Designing a minibinder against a STAS/SEC14 domain-containing protein

This site on a STAS/SEC14 domain-containing protein from Bacteroidota mixes several kinds of chemistry. A helix displays nonpolar side chains among acidic ones, and beside it runs a strand carrying histidines and leucines. A binder must cover the oily surface without leaving buried charges or polar groups unpaired.

Target sequence: MTQALEHHLSLSFGEITVYNDYVYTIMNEGITVQPNFNDILLAVAEIYYSDREFVYITHRINSYSIDPIIYLETSKIKNLKGFIAVCPNKSLIESFRVEKLFFNKPFAVYQTLDEALKYKEKLLSGEH

Starting minibinder, 77 residues: SNIVYPSEKNLLKLYRLIMDFKNNPDDQKPFKILVDFIKELIEESKDDPVAKKYYEDMLKKVKALNKKMIKELKEKQ

Computed backbone of the complex, before any changes:
């Protein structure tokens, strides 16, 4: 059980949980992610990660749409070292191929959170 | 968990006020505006001890950063 400070944010598009060195998101079912998502993530980065590196982990439990161009702006966020999608449903993994092209930092997809957390450690240590 | 703070609106306002504060180290108005807003959030959270402590800790951090910024400005003068 982690002892890190944990903040839970319930937002219009989904939920964000802030951990010490990663942010964990679950998007709501059926939404289309709007460009203002980057405003929210910029706020999270500044408020919680202004002085340390972090990784973005999204857990694709629900079905939702996102314009891949949004990832281009997300990849520019200060201190963000990479993006990891946890996608248990193998049939949905193909959809990340296009999204990955727009993200200008490390971008990985795993079926389990444990795999994602292991890769997070590599990103934060400078190994990948 | 069942703790929901800050709201989306308050998160974005905090971000704007924090950036104004950090970007204007030689002006105490942005600091005072940010402090006043955090105090409003503390009062609004008086019946939620976890949220209240969260904002109280934020207020402490903002005040400490302001002291550090003032000290650095004086050392450059």
């Amino acid at each position: 059980m982690t002892q890190a400070l944990e903040h839970h944010l319930s937002l219009s598009f989904g939920e964000i949980t802030v951990y010490n060195d990663y942010v964990y998101t679950i998007m709501n079912e059926g939404i289309t992610v709007q460009p203002n998502f980057n405003d929210i993530l910029l706020a999270v980065a500044e408020i919680y990660y202004s002085d340390r590196e972090f990784v973005y982990i999204t857990h694709r439990i629900n079905s939702y749409s996102i314009d891949p161009i949004i990832y281009l702006e997300t990849s520019k966020i200060k201190n963000l070292k990479g993006f990891i999608a946890v996608c248990p449903n193998k049939s949905l993994i193909e959809s990340f191929r296009v999204e990955k092209l727009f993200f200008n930092k490390p971008f990985a997809v795993y079926q389990t959170l444990d795999e994602a957390l292991k890769y997070k450690e590599k990103l934060l240590s400078g190994e990948h | 968990s069942n703790i929901v703070y800050p709201s989306e609106k308050n998160l974005l306002k905090l971000y704007r006020l924090i950036m104004d504060f950090k970007n204007n180290p030689d002006d105490q108005k942005p600091f005072k505006i940010l402090v006043d807003f955090i105090k409003e959030l503390i009062e609004e959270s008086k019946d939620d001890p976890v949220a209240k402590k969260y904002y109280e800790d934020m207020l402490k951090k903002v005040k400490a950063l302001n002291k550090k910024m003032i000290k650095e400005l004086k050392e450059k003068q």

All structures and changes in binding described here come from computation, with nothing measured. Every edit is to the binder, and each mutant is compared with the baseline, the best design up to that point.

The first mutant has tyrosine in place of Leu14 and glutamate in place of Lys22, both in helix 1. The leucine rests against target Ile47, and the lysine forms a salt bridge with target Glu46. Predicted affinity falls, and no reliable complex emerges. Charge repulsion or crowding by the ring could be responsible.

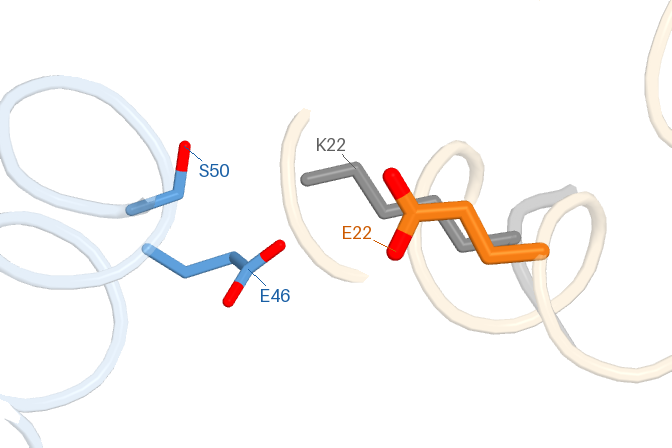
Glutamate in place of Lys22, overlaid on the baseline pose, with the old side chain gray, the new one orange, and target Glu46 and Ser50 blue. Here and below, any dashes link polar atoms that lie close in one sampled model; the description keeps to bonds found in a majority of the models.

Alanine in place of Leu17 shortens a helix 1 side chain that has no lasting contact with the target. Predicted binding is essentially unchanged. The alanine also stays clear of the target, and the edit is not kept.

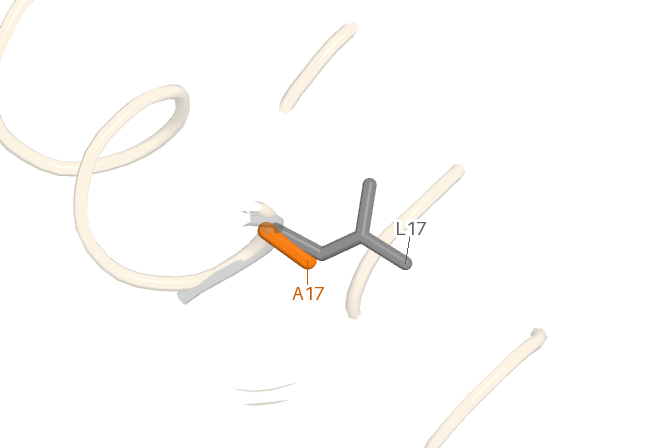
Alanine in place of Leu17, with no target residue near enough to show.

Next comes isoleucine in place of both Glu8 and Tyr15 in helix 1. The glutamate touches target Leu11 and Ile40 and hydrogen-bonds to the backbone of target Ser12, while the tyrosine covers target Leu42, Ala43 and Glu46. Predicted binding is weaker, with no dependable placement of the binder. Isoleucine offers neither a hydrogen-bonding side chain nor a broad ring, and either loss may matter.

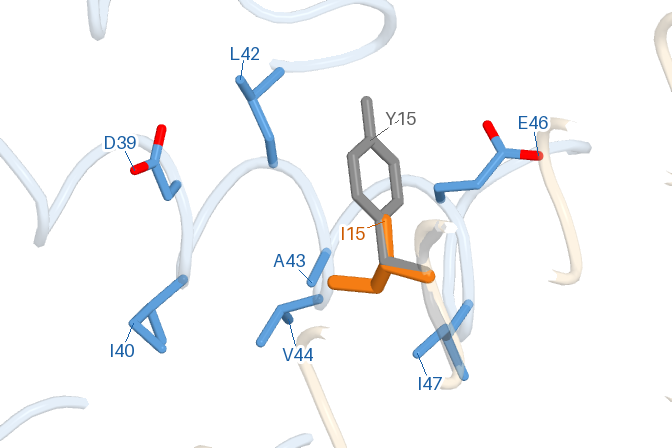
Isoleucine in place of Tyr15, overlaid on the baseline pose near target Leu42, Ala43 and Glu46.

Tyrosine in place of Leu12, which meets target Asp39 and Ile40 from helix 1, is paired with leucine in place of Tyr54, which reaches target His7 and Tyr48 from helix 3. Predicted affinity falls. The bound arrangement is uncertain, so the contacts cannot tell which edit is responsible.

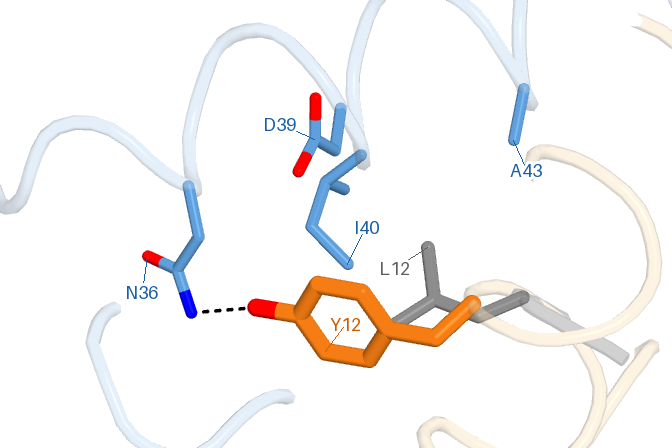
Tyrosine in place of Leu12, near target Asp39 and Ile40.

Lysine in place of Tyr15 changes only the residue covering target Leu42, Ala43 and Glu46. The result is weaker predicted binding and no well-defined complex. Although lysine could in principle pair with nearby acids, this patch seems to prefer a flat ring.

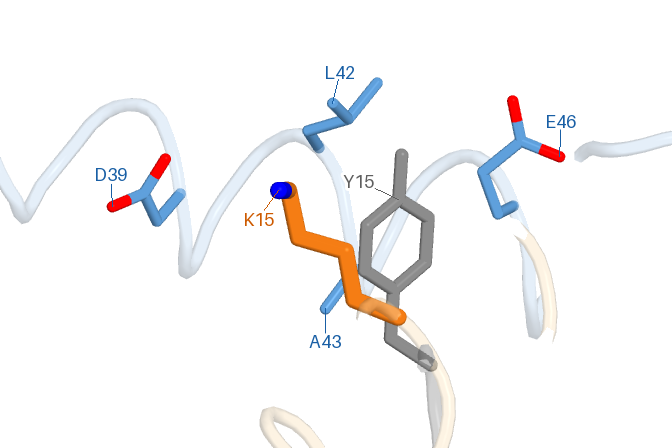
Lysine in place of Tyr15, beside target Asp39, Leu42, Ala43 and Glu46.

With histidine in place of Glu8, a ring replaces the carboxylate of the residue that bonds to target Ser12. Predicted affinity falls, and the binder's position becomes unclear. Histidine probably cannot present a hydrogen-bond acceptor in the same geometry.

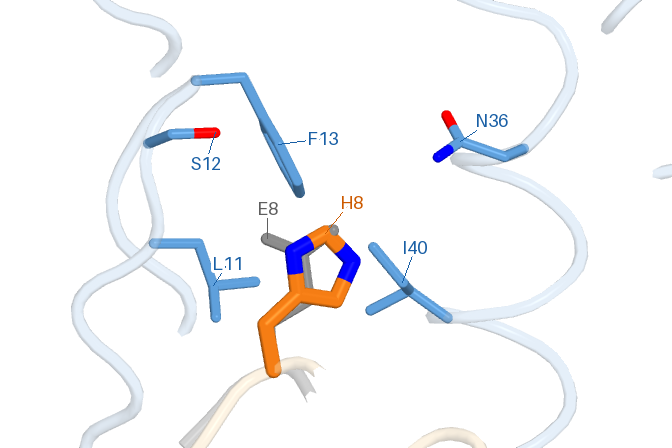
Histidine in place of Glu8, near target Leu11, Ser12 and Ile40.

Another mutant combines glutamate in place of Ile3, a strand residue that grazes target His8, with leucine in place of Lys22, the partner of target Glu46. Binding is predicted to be weaker, without a trustworthy pose. Leucine cannot make the salt bridge, though the new charge on the strand may also contribute.

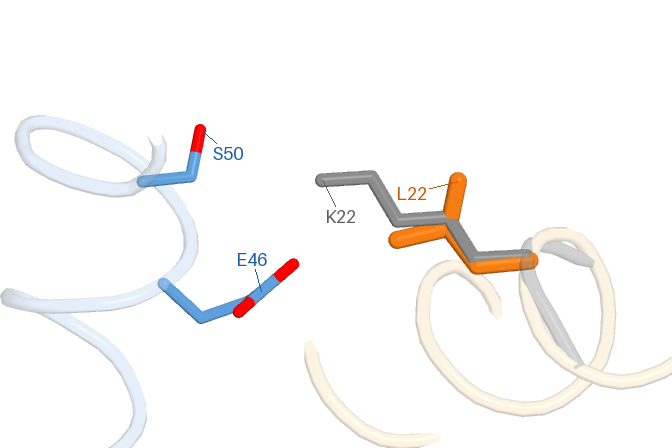
Leucine in place of Lys22, overlaid on the baseline pose near target Glu46 and Ser50.

Serine in place of Glu8 puts a small polar group where glutamate meets target Leu11, Ser12 and Ile40. Predicted affinity falls, and no clear binding mode appears. Serine can form hydrogen bonds but is probably too short to span these residues.

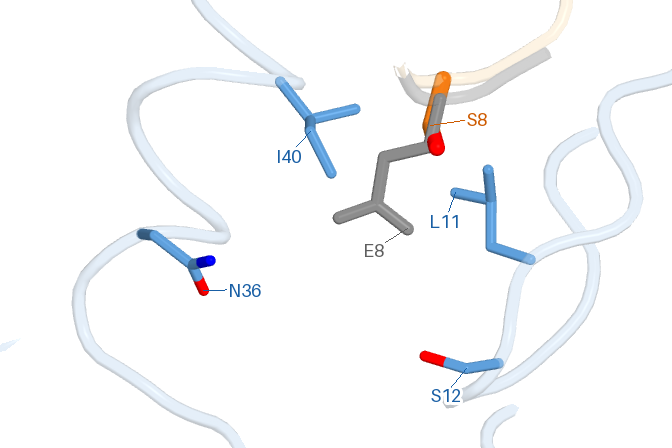
Serine in place of Glu8, facing target Leu11, Ser12 and Ile40.

Proline in place of Glu8 sets a rigid ring opposite the same three target residues. Predicted binding is weaker, and the docking is unreliable. Proline often suits the start of a helix, so the missing side-chain contacts are a plausible cause.

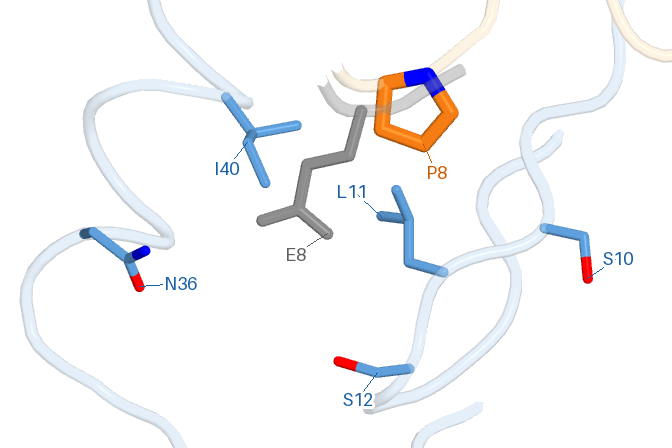
Proline in place of Glu8, with target Ser10, Leu11, Ser12 and Ile40.

Aspartate in place of Glu8 shortens the partner of target Ser12 by one carbon. It comes with glutamate in place of Leu65, a helix 3 residue without persistent target contacts. Predicted affinity falls, leaving no settled complex. Aspartate may lack the reach, or the new charge in helix 3 may disturb the binder's fold.

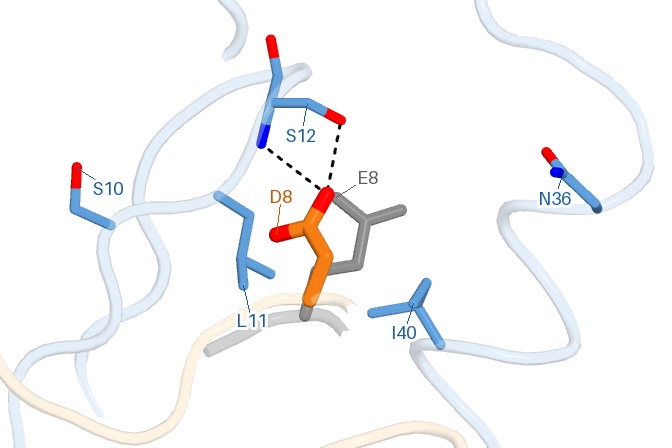
Aspartate in place of Glu8, near target Leu11, Ser12 and Ile40.

Threonine in place of Ile3, which brushes target His8, accompanies valine in place of Met19, which leans on target Glu46 from helix 1. Predicted affinity rises sharply, and both edits enter the baseline. Thr3 has no stable target contact, Val19 still meets target Glu46, and binder Tyr5 gains packing and a backbone hydrogen bond with target His7. A better-seated strand may explain the gain, but this mutant alone cannot apportion it between the edits.

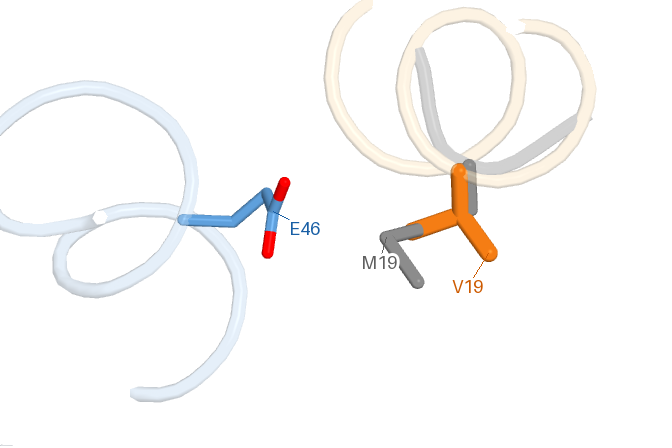
Valine in place of Met19, beside target Glu46.

Methionine in place of Val19 restores the original neighbor of target Glu46 while retaining binder Thr3. Predicted binding is much weaker, so valine stays. Methionine touches the same residue, leaving the difference unexplained by contacts, but valine evidently matters in this background.

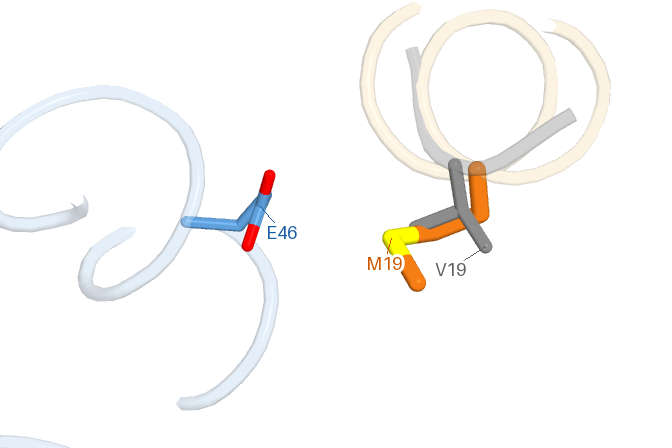
Methionine in place of Val19, beside target Glu46.

Alanine in place of Leu17, still without a regular target contact, is now tried alongside Thr3 and Val19. Predicted binding is much stronger, and Ala17 joins the baseline. The alanine makes no lasting contact either, so the effect may be indirect, perhaps through how the binder's helices settle together. An edit that is neutral in one background can matter greatly in another.

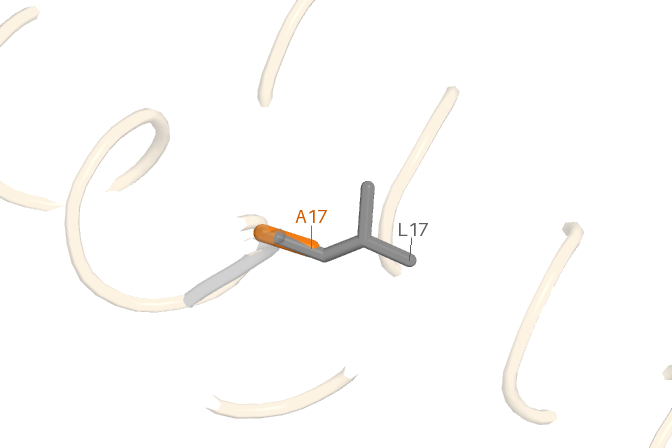
Alanine in place of Leu17, with no target residue close enough to draw.

Methionine in place of Val19, against target Glu46, is then tested with Ala17 present. Predicted affinity falls steeply, and the baseline keeps valine. Methionine retains that contact and binder Tyr54 gains one with target Tyr48, neither of which accounts for the loss.

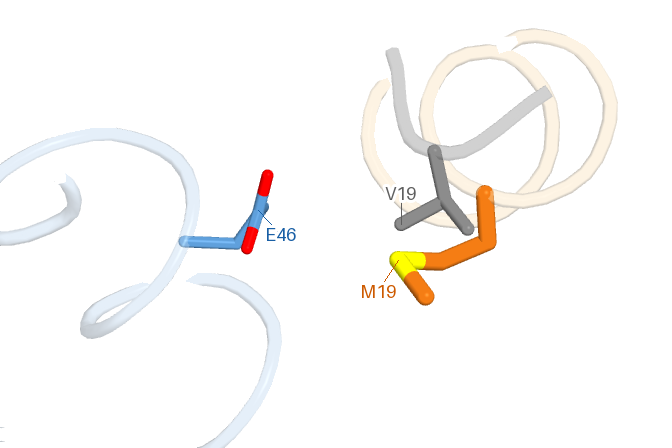
Methionine in place of Val19, next to target Glu46.

The next mutant has methionine in place of both Pro6, a strand residue lying against target Leu9, and Val19, the neighbor of target Glu46. Predicted affinity rises, and this becomes the baseline. Both methionines keep those contacts, and Met6 adds a backbone hydrogen bond to the backbone of target His8. Binder Asn2 and Val4 now pair with the backbone of target Glu6, and Asn2 also touches target Leu5. Binder Tyr5 loses its hold on target His7, as does binder Leu12 on target Asp39.

Since Met19 alone is unfavorable, the gain points to position 6. Proline has no backbone NH, and replacing it probably lets the two strands pair more fully.

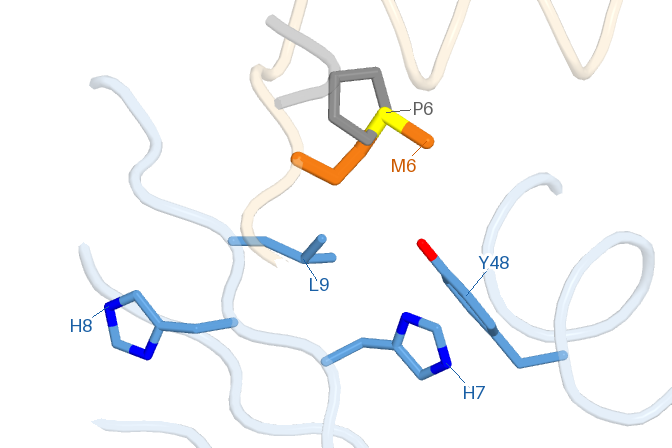
Methionine in place of Pro6, among target His7, His8, Leu9 and Tyr48.

Phenylalanine in place of Met6, which engages target His8 and Leu9, is combined with asparagine in place of Leu14, which covers target Ile47. Predicted binding is far weaker, with no credible pose. The ring may crowd the strand, or the polar amide may be a poor partner for isoleucine.

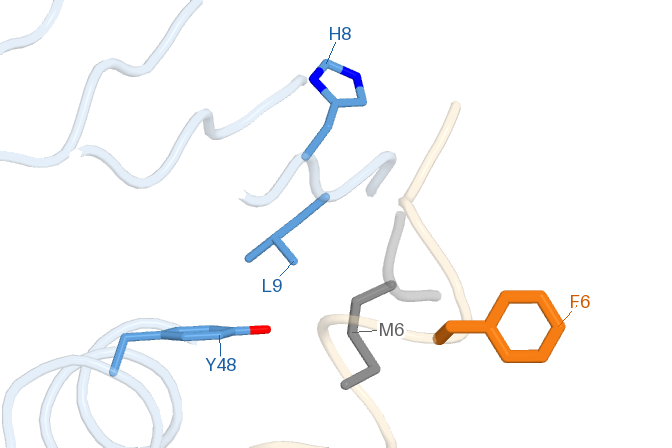
Phenylalanine in place of Met6, overlaid on the baseline pose near target His8, Leu9 and Tyr48.

Proline in place of Glu8, the partner of target Ser12, comes with aspartate in place of binder Leu11, a helix 1 residue nestled among target Leu9, Ile40, Ala43, Ile47 and Tyr48. A large fall in predicted affinity follows, and the binder cannot be placed reliably. Burying a charge there is probably costly, although the proline edit is also unfavorable by itself in the starting design.

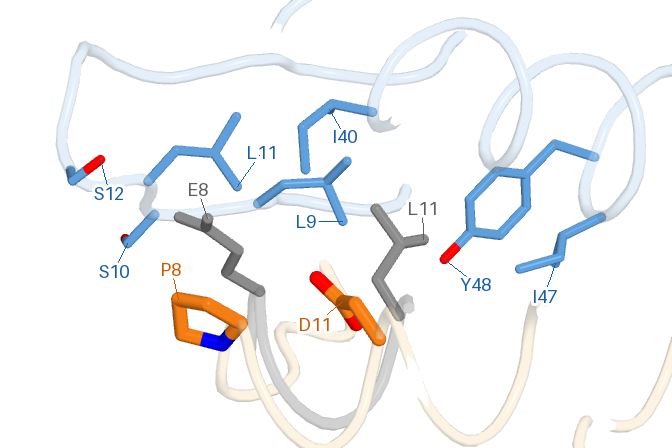
Aspartate in place of binder Leu11 and proline in place of Glu8, overlaid on the baseline pose near target Leu9, Ser12, Ile40, Ile47 and Tyr48.

Tyrosine in place of Lys39 alters a helix 2 position with no consistent target contact. Predicted affinity holds about level, and the edit is not retained. The tyrosine also stays off the target, though binder Leu12 regains its contact with target Asp39.

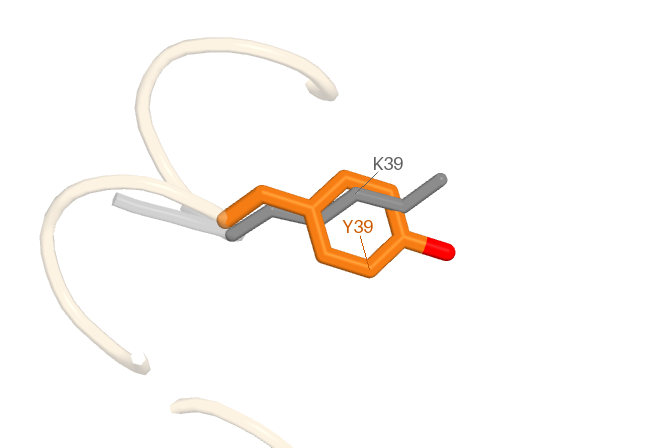
Tyrosine in place of Lys39, with no target residue near enough to show.

The best design overall has threonine in place of Ile3, methionine in place of Pro6 and alanine in place of Leu17, with position 19 back to methionine. Its predicted binding is much stronger than that of the start, and its interface is modelled with confidence.

Final sequence: SNTVYMSEKNLLKLYRAIMDFKNNPDDQKPFKILVDFIKELIEESKDDPVAKKYYEDMLKKVKALNKKMIKELKEKQ

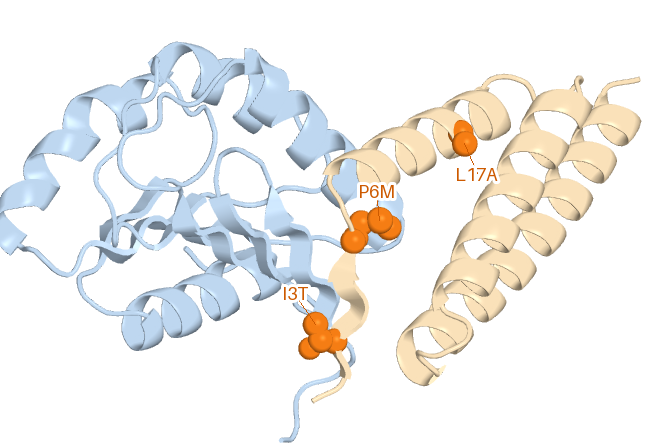
The final complex, with the target pale blue, the binder pale orange, and side chains that differ from the start as orange spheres.

The predictions favor a binder that pairs a strand with the backbone of target Glu6 and His8, using binder positions 2, 4 and 6, with methionine preferred to proline at 6. Along helix 1, they favor Glu8 reaching target Ser12 and the Tyr15 ring covering target Leu42 and Ala43. The favored design also keeps leucines at 11, 12 and 14 over the nonpolar patch around target Ile40 and Ile47, Lys22 opposite target Glu46, and Tyr54 against target His7, though these are tested only in paired edits. The benefit of a small residue at 17 depends on its background, and valine beats methionine at 19 while Pro6 is present but is untested with Met6. The predictions argue against shortening or replacing Glu8, removing the Tyr15 ring, putting polar groups on the nonpolar patch, or giving up the positive charge beside target Glu46.